The target was a DUF4251 domain-containing protein from Bacteroidota, possibly represented here by just one of its domains.

Target sequence: MKTGILALITTAIVLSACSASSSTAKKEKNAAAFEQTASLIENGNYLFTVRSASPSGGKTIQITSEYTLKASDGNFEAHLPYFGRAYSGGYGESQSVEFNGEPEDLEIARKENKNNISVSFTIKSGSDQYTVNLVVGASGYGTLTISNPKKQSITYYGLASELKD

Starting minibinder sequence: MRNLSLRELFEIIKRLVRAIRRTKDENDREKLFETLNFYRDILKERFGQELVQDLDIYIEEVIYADDEDAFEELEEFMEEELEEDQ

The two are predicted to dock like this:
């Protein structure tokens, strides 16, 4: 999020501003932020760092350890926790969503009127097949929904950023 | 007992998000998130996953981002969706 930077930039420009409309200036700044984020996602080299997760119909779980989805040169790698206890009826089951490979049916689409970009694909990991849907807004915040035919879906919430060098 | 309208669901969610932002007690926040998830599931079932995914980006910003405009952006998104639905 660039809120602090936007405030500083606004201060630096204030001398020349006859504000025609603050809502118009805000829309232009949001569109520029979206272009940066959309370009990051379209370039295919980014990290989505998870901050919380919500199993379908379950409680939101805060995540303090580093769990990520990484996109790198046509490859998607994920190491994410899966929380099935509330829906397994006492399984006590704790699993991970793990994959590392090339996606199938990859679609990347901008939603210009909503200032977000979506990434969807399927990917195999051993005998598992995951359906993955990532939506990222102009700020870099986003949602990652992962499903498997044999398990209820889970939504992760987090932030997209550039890969570290 | 009637199905809530999209506007009524959005008003409930907006109040929940504001309450989550203001609430410091961890147990109370957990219950508020649980209630929010209940209404998210209703939205998903009746209005589709895509709407909820778009909405969740704004909710995330209000709850977690240090962005003073986040709540107004959430409200603007909601009003735009209500115009398209109507």
């Amino acid at each position: 999020m660039k809120t602090g930077i936007l405030a500083l930039i606004t201060t630096a420009i204030v001398l020349s501003a006859c504000s025609a409309s603050s809502s118009t200036a805000k829309k232009e700044k949001n569109a520029a932020a979206f272009e940066q984020t959309a370009s990051l996602i379209e370039n295919g080299n980014y990290l989505f760092t998870v901050r919380s997760a919500s199993p379908s119909g379950g409680k939101t779980i805060q995540i303090t350890s580093e769990y990520t989805l990484k996109a790198s040169d046509g490859n998607f790698e994920a190491h994410l926790p899966y929380f099935g206890r509330a829906y397994s009826g006492g399984y006590g089951e704790s699993q991970s969503v793990e994959f590392n490979g090339e996606p199938e049916d990859l679609e990347i689409a901008r939603k210009e009127n909503k200032n977000n970009i979506s990434v969807s694909f399927t990917i195999k990991s051993g005998s598992d097949q995951y359906t993955v849907n990532l939506v990222v807004g102009a700020s870099g915040y986003g949602t990652l929904t992962i499903s498997n035919p044999k398990k209820q879906s889970i939504t992760y919430y987090g932030l997209a950023s550039e890969l570290k060098d | 007992m009637r199905n809530l309208s999209l506007r009524e669901l959005f008003e409930i969610i907006k109040r929940l998000v504001r309450a989550i932002r203001r609430t410091k007690d961890e147990n109370d926040r957990e219950k508020l998130f649980e209630t929010l998830n209940f209404y998210r599931d209703i939205l998903k079932e009746r209005f589709g996953q895509e709407l909820v995914q778009d909405l969740d980006i704004y909710i995330e910003e209000v709850i977690y981002a240090d962005d003073e405009d986040a709540f107004e952006e959430l409200e603007e998104f909601m009003e735009e969706e209500l115009e398209e639905d109507q």

All structures and binding outcomes described here came from computational prediction, and none was measured in an experiment.

## Variant 1: D41->E

In the starting design, D41 on the binder's second helix formed a hydrogen bond to the backbone of target G57. The mutation D41->E kept the negative charge and lengthened the side chain by one methylene group.

Predicted affinity was essentially unchanged, and the starting design remained the running best. E41 lay against target S56 and G57 without making the hydrogen bond, which suggested that the bond was worth little or that the new packing made up for it.

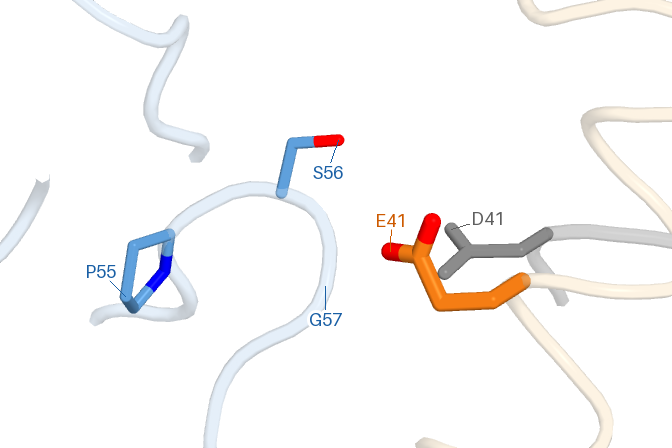
The D41->E mutation near target P55, S56 and G57, with the old side chain in gray, the new one in orange and the target's residues in blue. In every panel, a dashed line is a polar contact in that particular model; the text goes by what most predictions agree on, which may be fewer bonds.

## Variant 2: F33->L

F33, also on the binder's second helix, rested against target T60. F33->L replaced its aromatic ring with a smaller, branched hydrocarbon.

The variant performed on a par with the running best in silico and was not kept. L33 had no persistent contact with the target. Elsewhere, binder E60 formed a salt bridge with target R51, binder Y64 packed against the same arginine, and binder F77 met target K114. Binder Y64 lost its hydrogen bond to target Q62, and binder E76 its salt bridge with target K26. These gains and losses may have roughly cancelled.

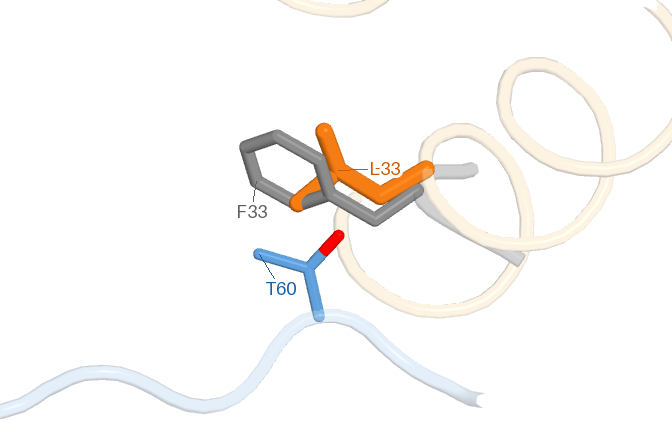
The F33->L mutation beside target T60.

## Variant 3: Q53->V

On the binder's third helix, Q53 hydrogen-bonded to target N133 and packed against target V135, both on a strand. Q53->V substituted a short, nonpolar side chain.

There was no appreciable change in predicted affinity, so the running best stood. V53 kept the contact with V135 but could not hydrogen-bond to N133, and binder N37 lost its bond to the backbone of target G58. The glutamine's amide appeared to be dispensable, perhaps because polar groups on a surface can be satisfied nearly as well by water.

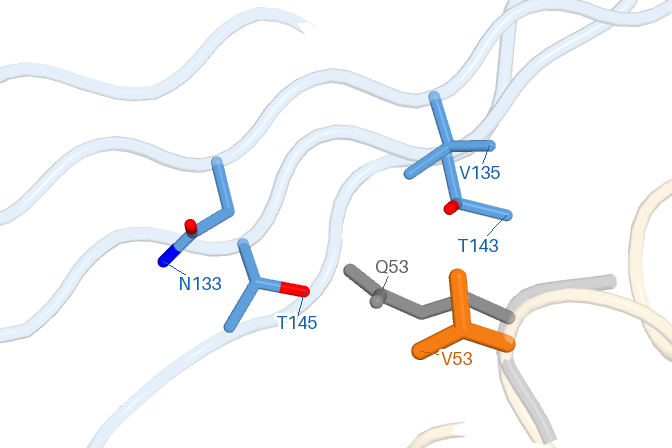
The Q53->V mutation among target N133, V135, T143 and T145.

## Variant 4: D67->S

D67 sat in the loop after the binder's third helix and had no lasting contact with the target. D67->S exchanged its carboxylate for a neutral hydroxyl group.

In silico, this variant matched the running best and was set aside. S67 did not engage the target either, so the position probably lay outside the working interface.

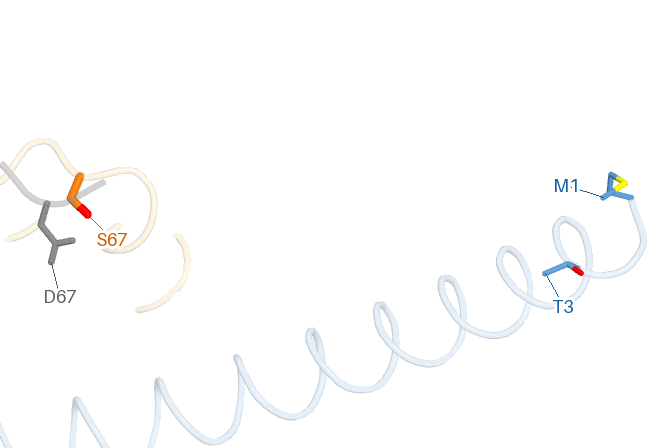
The D67->S mutation, shown with target M1 and T3.

## Variant 5: D56->Y

D56, on the binder's third helix, lay against the ring of target Y157. D56->Y replaced the small acid with a large aromatic side chain.

Predicted affinity rose, and this variant became the running best. Y56 also packed against Y157. Around it, binder R40 gained a hydrogen bond to target S54 and binder E60 gained one to the backbone of target G142, while binder E61 lost its hydrogen bond to target S139. A tyrosine probably suited Y157 better because it offered a broad, largely nonpolar surface and avoided the cost of stripping water from a carboxylate.

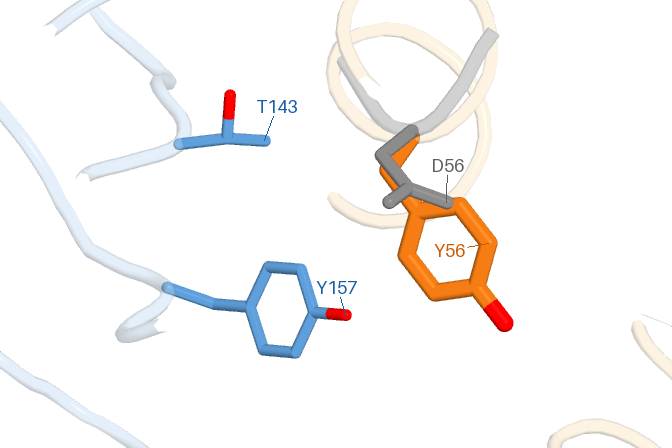
The D56->Y mutation next to target T143 and Y157.

## Variant 6: E60->K

One helical turn beyond Y56, binder E60 packed against target Y141 and Y157 and hydrogen-bonded to the backbone of target G142. E60->K reversed the charge and lengthened the side chain.

The variant underperformed the running best by a wide margin in silico and was discarded. No reliable binding arrangement was predicted, so no contacts could be assigned to K60. One possible explanation was that the space by the target's tyrosines could not accommodate a long, positively charged side chain, especially with target R51 in the vicinity.

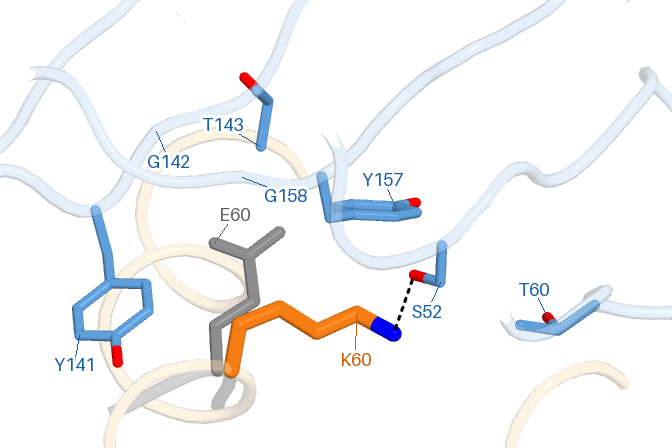
The E60->K mutation, with target residues including Y141, G142, T143 and Y157.

## Variant 7: D41->W

In the running best, D41 on the binder's second helix only grazed target G57. D41->W introduced the bulky indole ring of tryptophan.

Predicted affinity fell, and the mutation was dropped. W41 found no stable partner on the target, and the hydrogen bonds from binder N37 to target T60 and from binder R40 to target S54 both disappeared. The ring may have disturbed the way this helix sat against the target's loop while adding no packing of its own.

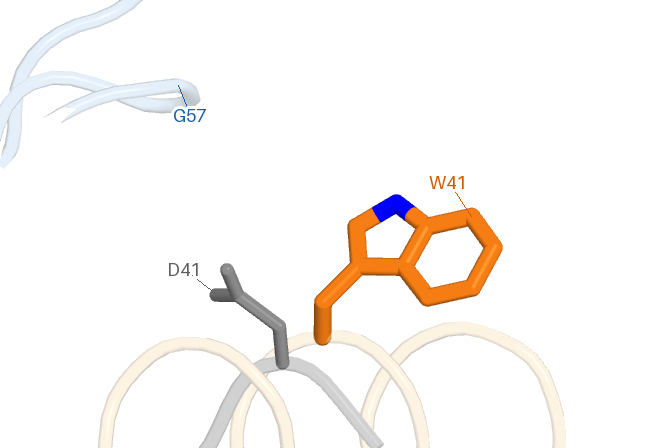
The D41->W mutation near target G57.

## Variant 8: E76->L

E76, on the binder's fourth helix, formed a salt bridge with K26 on a helix of the target. E76->L put a hydrophobic side chain in place of the acid.

The variant neither outperformed nor underperformed the running best in silico, and it was not adopted. L76 merely brushed target S23, and the salt bridge was gone. That ion pair apparently contributed little, as is common for salt bridges exposed to water.

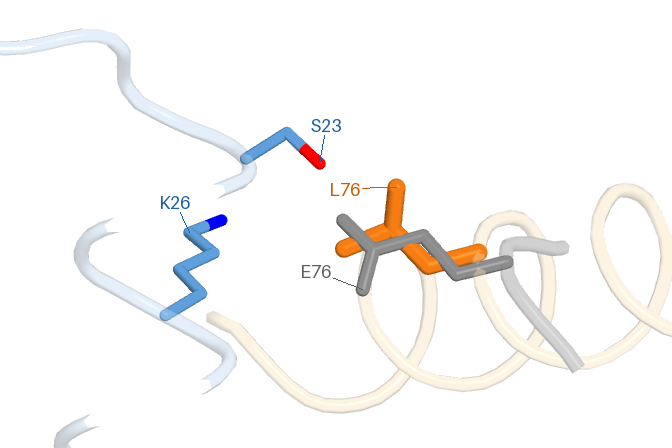
The E76->L mutation alongside target S23 and K26.

## Variant 9: E60->T

The running best still had E60 on its third helix, packed against target Y141 and Y157 and bonded to the backbone of target G142. E60->T substituted a short, uncharged, beta-branched side chain.

Predicted affinity rose sharply, and the design carrying D56->Y + E60->T became the running best. Binder T60 kept the packing against both tyrosines without the bond to G142. Binder F33 gained contact with target Q62, and binder Y64 gained a hydrogen bond to target S52. Binder N37 lost its bond to the backbone of target G58, while binder Q53 and Y64 came away from target V135 and Y141, respectively.

Taken with the lysine variant, this suggested that the site preferred a compact, neutral residue to a long one of either charge. Threonine could probably fit against the rings without burying a charge, letting the binder settle into a more favorable position.

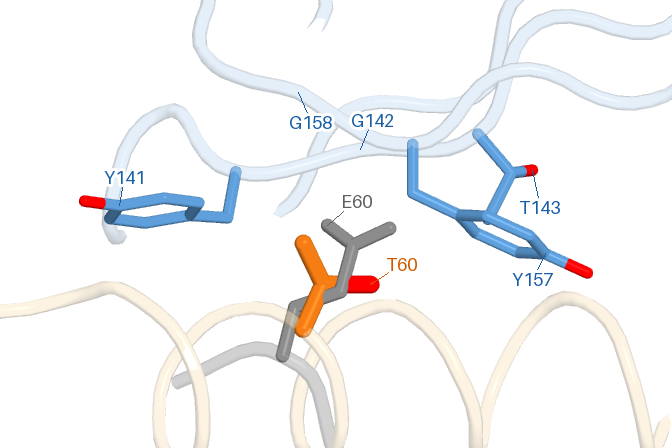
The E60->T mutation, with target Y141, G142, T143, Y157 and G158.

## Variant 10: D85->N

D85, near the end of the binder's fourth helix, made no consistent contact with the target. D85->N removed its charge while preserving its shape.

Predicted affinity held steady, and the running best was retained. N85 likewise stayed clear of the target, so the charge at this position seemed unimportant.

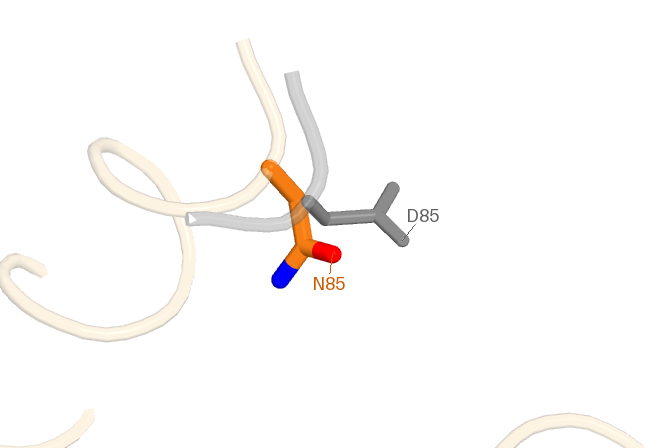
The D85->N mutation, with no target residue close enough to be drawn.

## Variant 11: E61->V

E61, on the binder's third helix, packed against S139 in a target loop and against the nearby target Y141. E61->V made the side chain shorter and nonpolar.

This variant underperformed in silico and was not carried forward. V61 still touched Y141 but no longer reached S139. The glutamate's length probably allowed it to span both residues, and valine's weaker preference for helices may have added to the penalty.

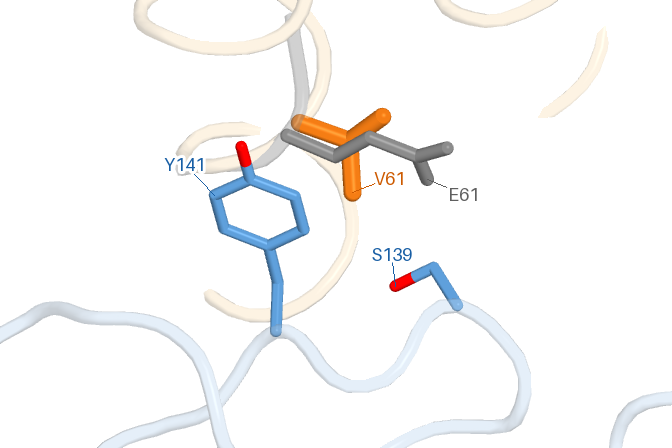
The E61->V mutation beside target S139 and Y141.

## Variant 12: D41->E

By this stage, D41 on the binder's second helix had no regular contact with the target. D41->E was tested again, now alongside binder Y56 and T60.

The change left predicted affinity about where it was, and the running best kept its aspartate. E41 made only glancing contact with target G57, and binder R40 gained a hydrogen bond to target Y157. The position appeared to lie at the rim of the interface, where either acid was acceptable although tryptophan had not been.

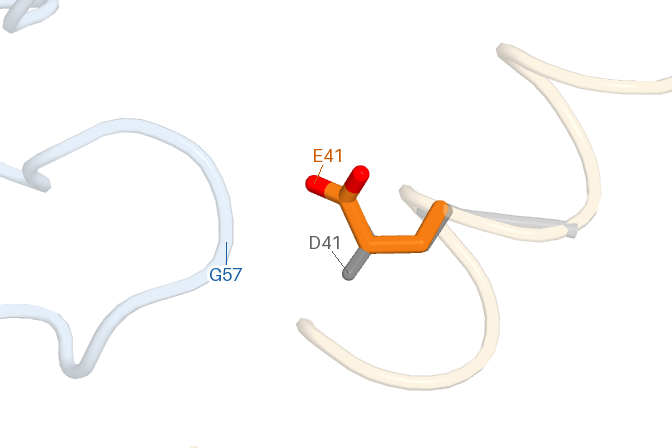
The D41->E mutation near target G57.

## Variant 13: E61->P

Binder E61 lay against target S139 and Y141. E61->P placed proline, whose side chain closes onto its own backbone nitrogen, within the third helix.

A fall in predicted affinity followed, leaving the running best in place. P61 packed against Y141 alone, and a new contact between binder Q53 and target T143 did not compensate. Proline cannot donate a backbone hydrogen bond and may have strained the helix. As with valine, the loss of contact with S139 was another plausible cause.

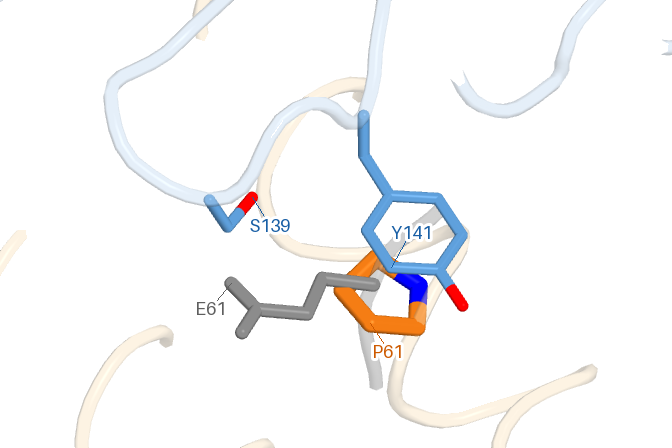
The E61->P mutation next to target S139 and Y141.

## Variant 14: N37->H

N37, on the binder's second helix, hydrogen-bonded to T60 in a loop of the target. N37->H exchanged its amide for a larger imidazole ring, which can also form hydrogen bonds.

The variant underperformed heavily in silico and was rejected. Yet H37 kept a hydrogen bond to target T60 and also packed against it, while binder R40 gained a bond to target Y157. These contacts did not explain the drop. The ring may have been an awkward fit beside the loop, but that remained conjecture.

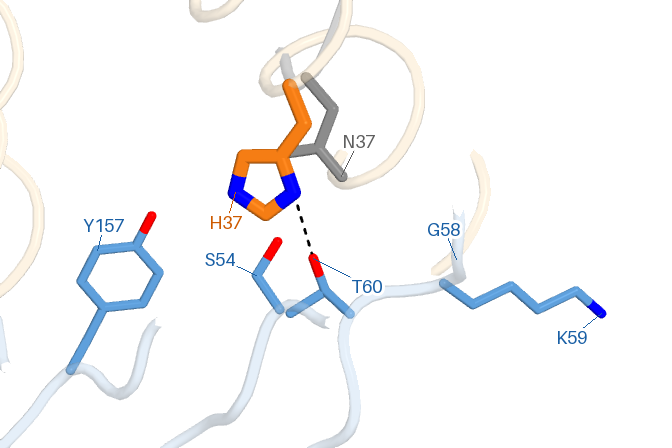
The N37->H mutation, with target S54, G58, K59, T60 and Y157.

## Variant 15: Y56->S

Y56, on the binder's third helix, packed against target Y157. Y56->S removed the ring and left a small polar side chain.

Predicted affinity fell, so the tyrosine stayed. Binder S56 only skimmed target T143 and Y157. Binder R40 now packed against Y157 and lost its hydrogen bond to target S54. Both serine and aspartate had therefore done less well than tyrosine, supporting the inference that this site rewarded a large surface to cover Y157.

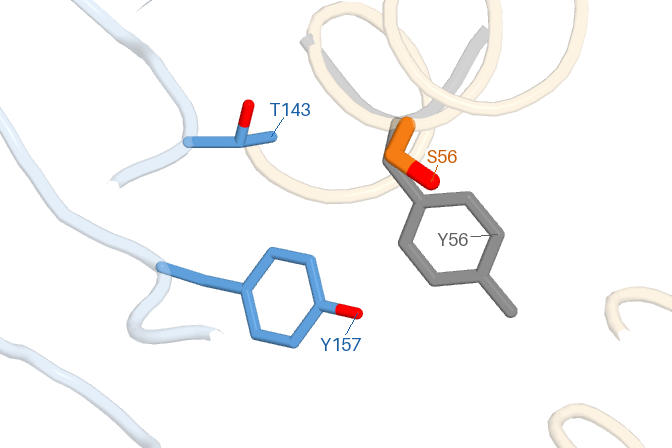
The Y56->S mutation near target T143 and Y157.

## Variant 16: D54->W

D54, on the binder's third helix, formed a salt bridge with target K111 and a hydrogen bond to target N116. D54->W replaced the acid with a large aromatic group.

In silico, the variant was level with the running best and did not replace it. W54 packed against target K111 and K114 in place of the polar contacts. Binder E50 also lost its salt bridge with K111, and binder I57 its contact with N116. Packing of the indole against the lysines, whose side chains are mostly hydrocarbon, may have offset these losses.

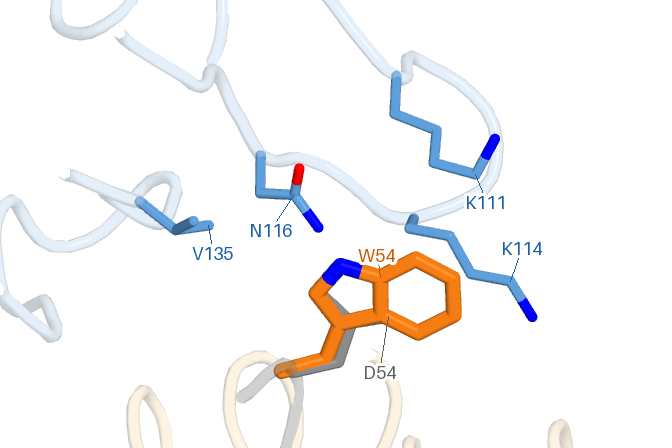
The D54->W mutation among target K111, K114, N116 and V135.

## The final design

The best design overall was variant 9, which carried D56->Y + E60->T. It greatly outperformed the starting design in silico, and its interface was predicted with confidence.

Final sequence: MRNLSLRELFEIIKRLVRAIRRTKDENDREKLFETLNFYRDILKERFGQELVQDLYIYITEVIYADDEDAFEELEEFMEEELEEDQ

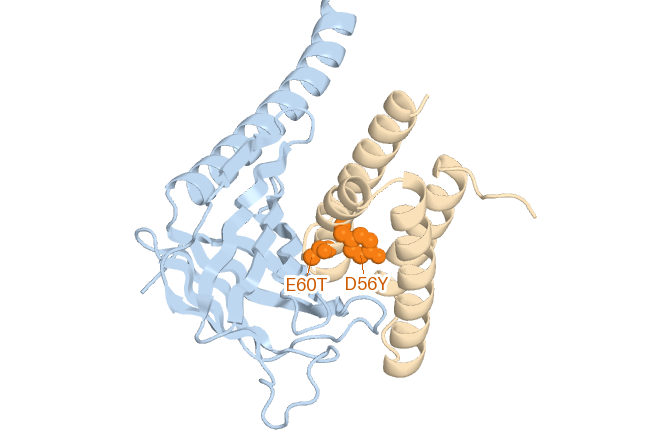
The whole final complex, with the target in pale blue, the binder in pale orange and the side chains that differ from the start as orange spheres.

## What the predictions favored

The predictions favored a binder whose third helix fitted closely against target Y141 and Y157. A compact, neutral threonine at binder position 60 gave the largest gain, and an aromatic tyrosine at position 56 gave a further one. At position 61, they preferred a glutamate long enough to reach both target S139 and Y141. On the same helix, I57 packed against target N116, V135 and G137, and Y64 contacted target R51, S52 and Q62, although neither binder residue was tested by mutation.

On the binder's second helix, the predictions favored asparagine at position 37, bonded to target T60, and accepted either acid at position 41. Binder acids also paired with target K26, K59, K111 and K114, but the salt bridges tested, at binder positions 54 and 76, could be replaced without a fall in predicted affinity. Binder positions 33, 53, 67 and 85 also tolerated the substitutions tried.

The changes most strongly disfavored in silico were lysine at binder position 60 and histidine at position 37. The predictions also argued against a small polar residue at position 56, valine or proline at position 61, and tryptophan at position 41.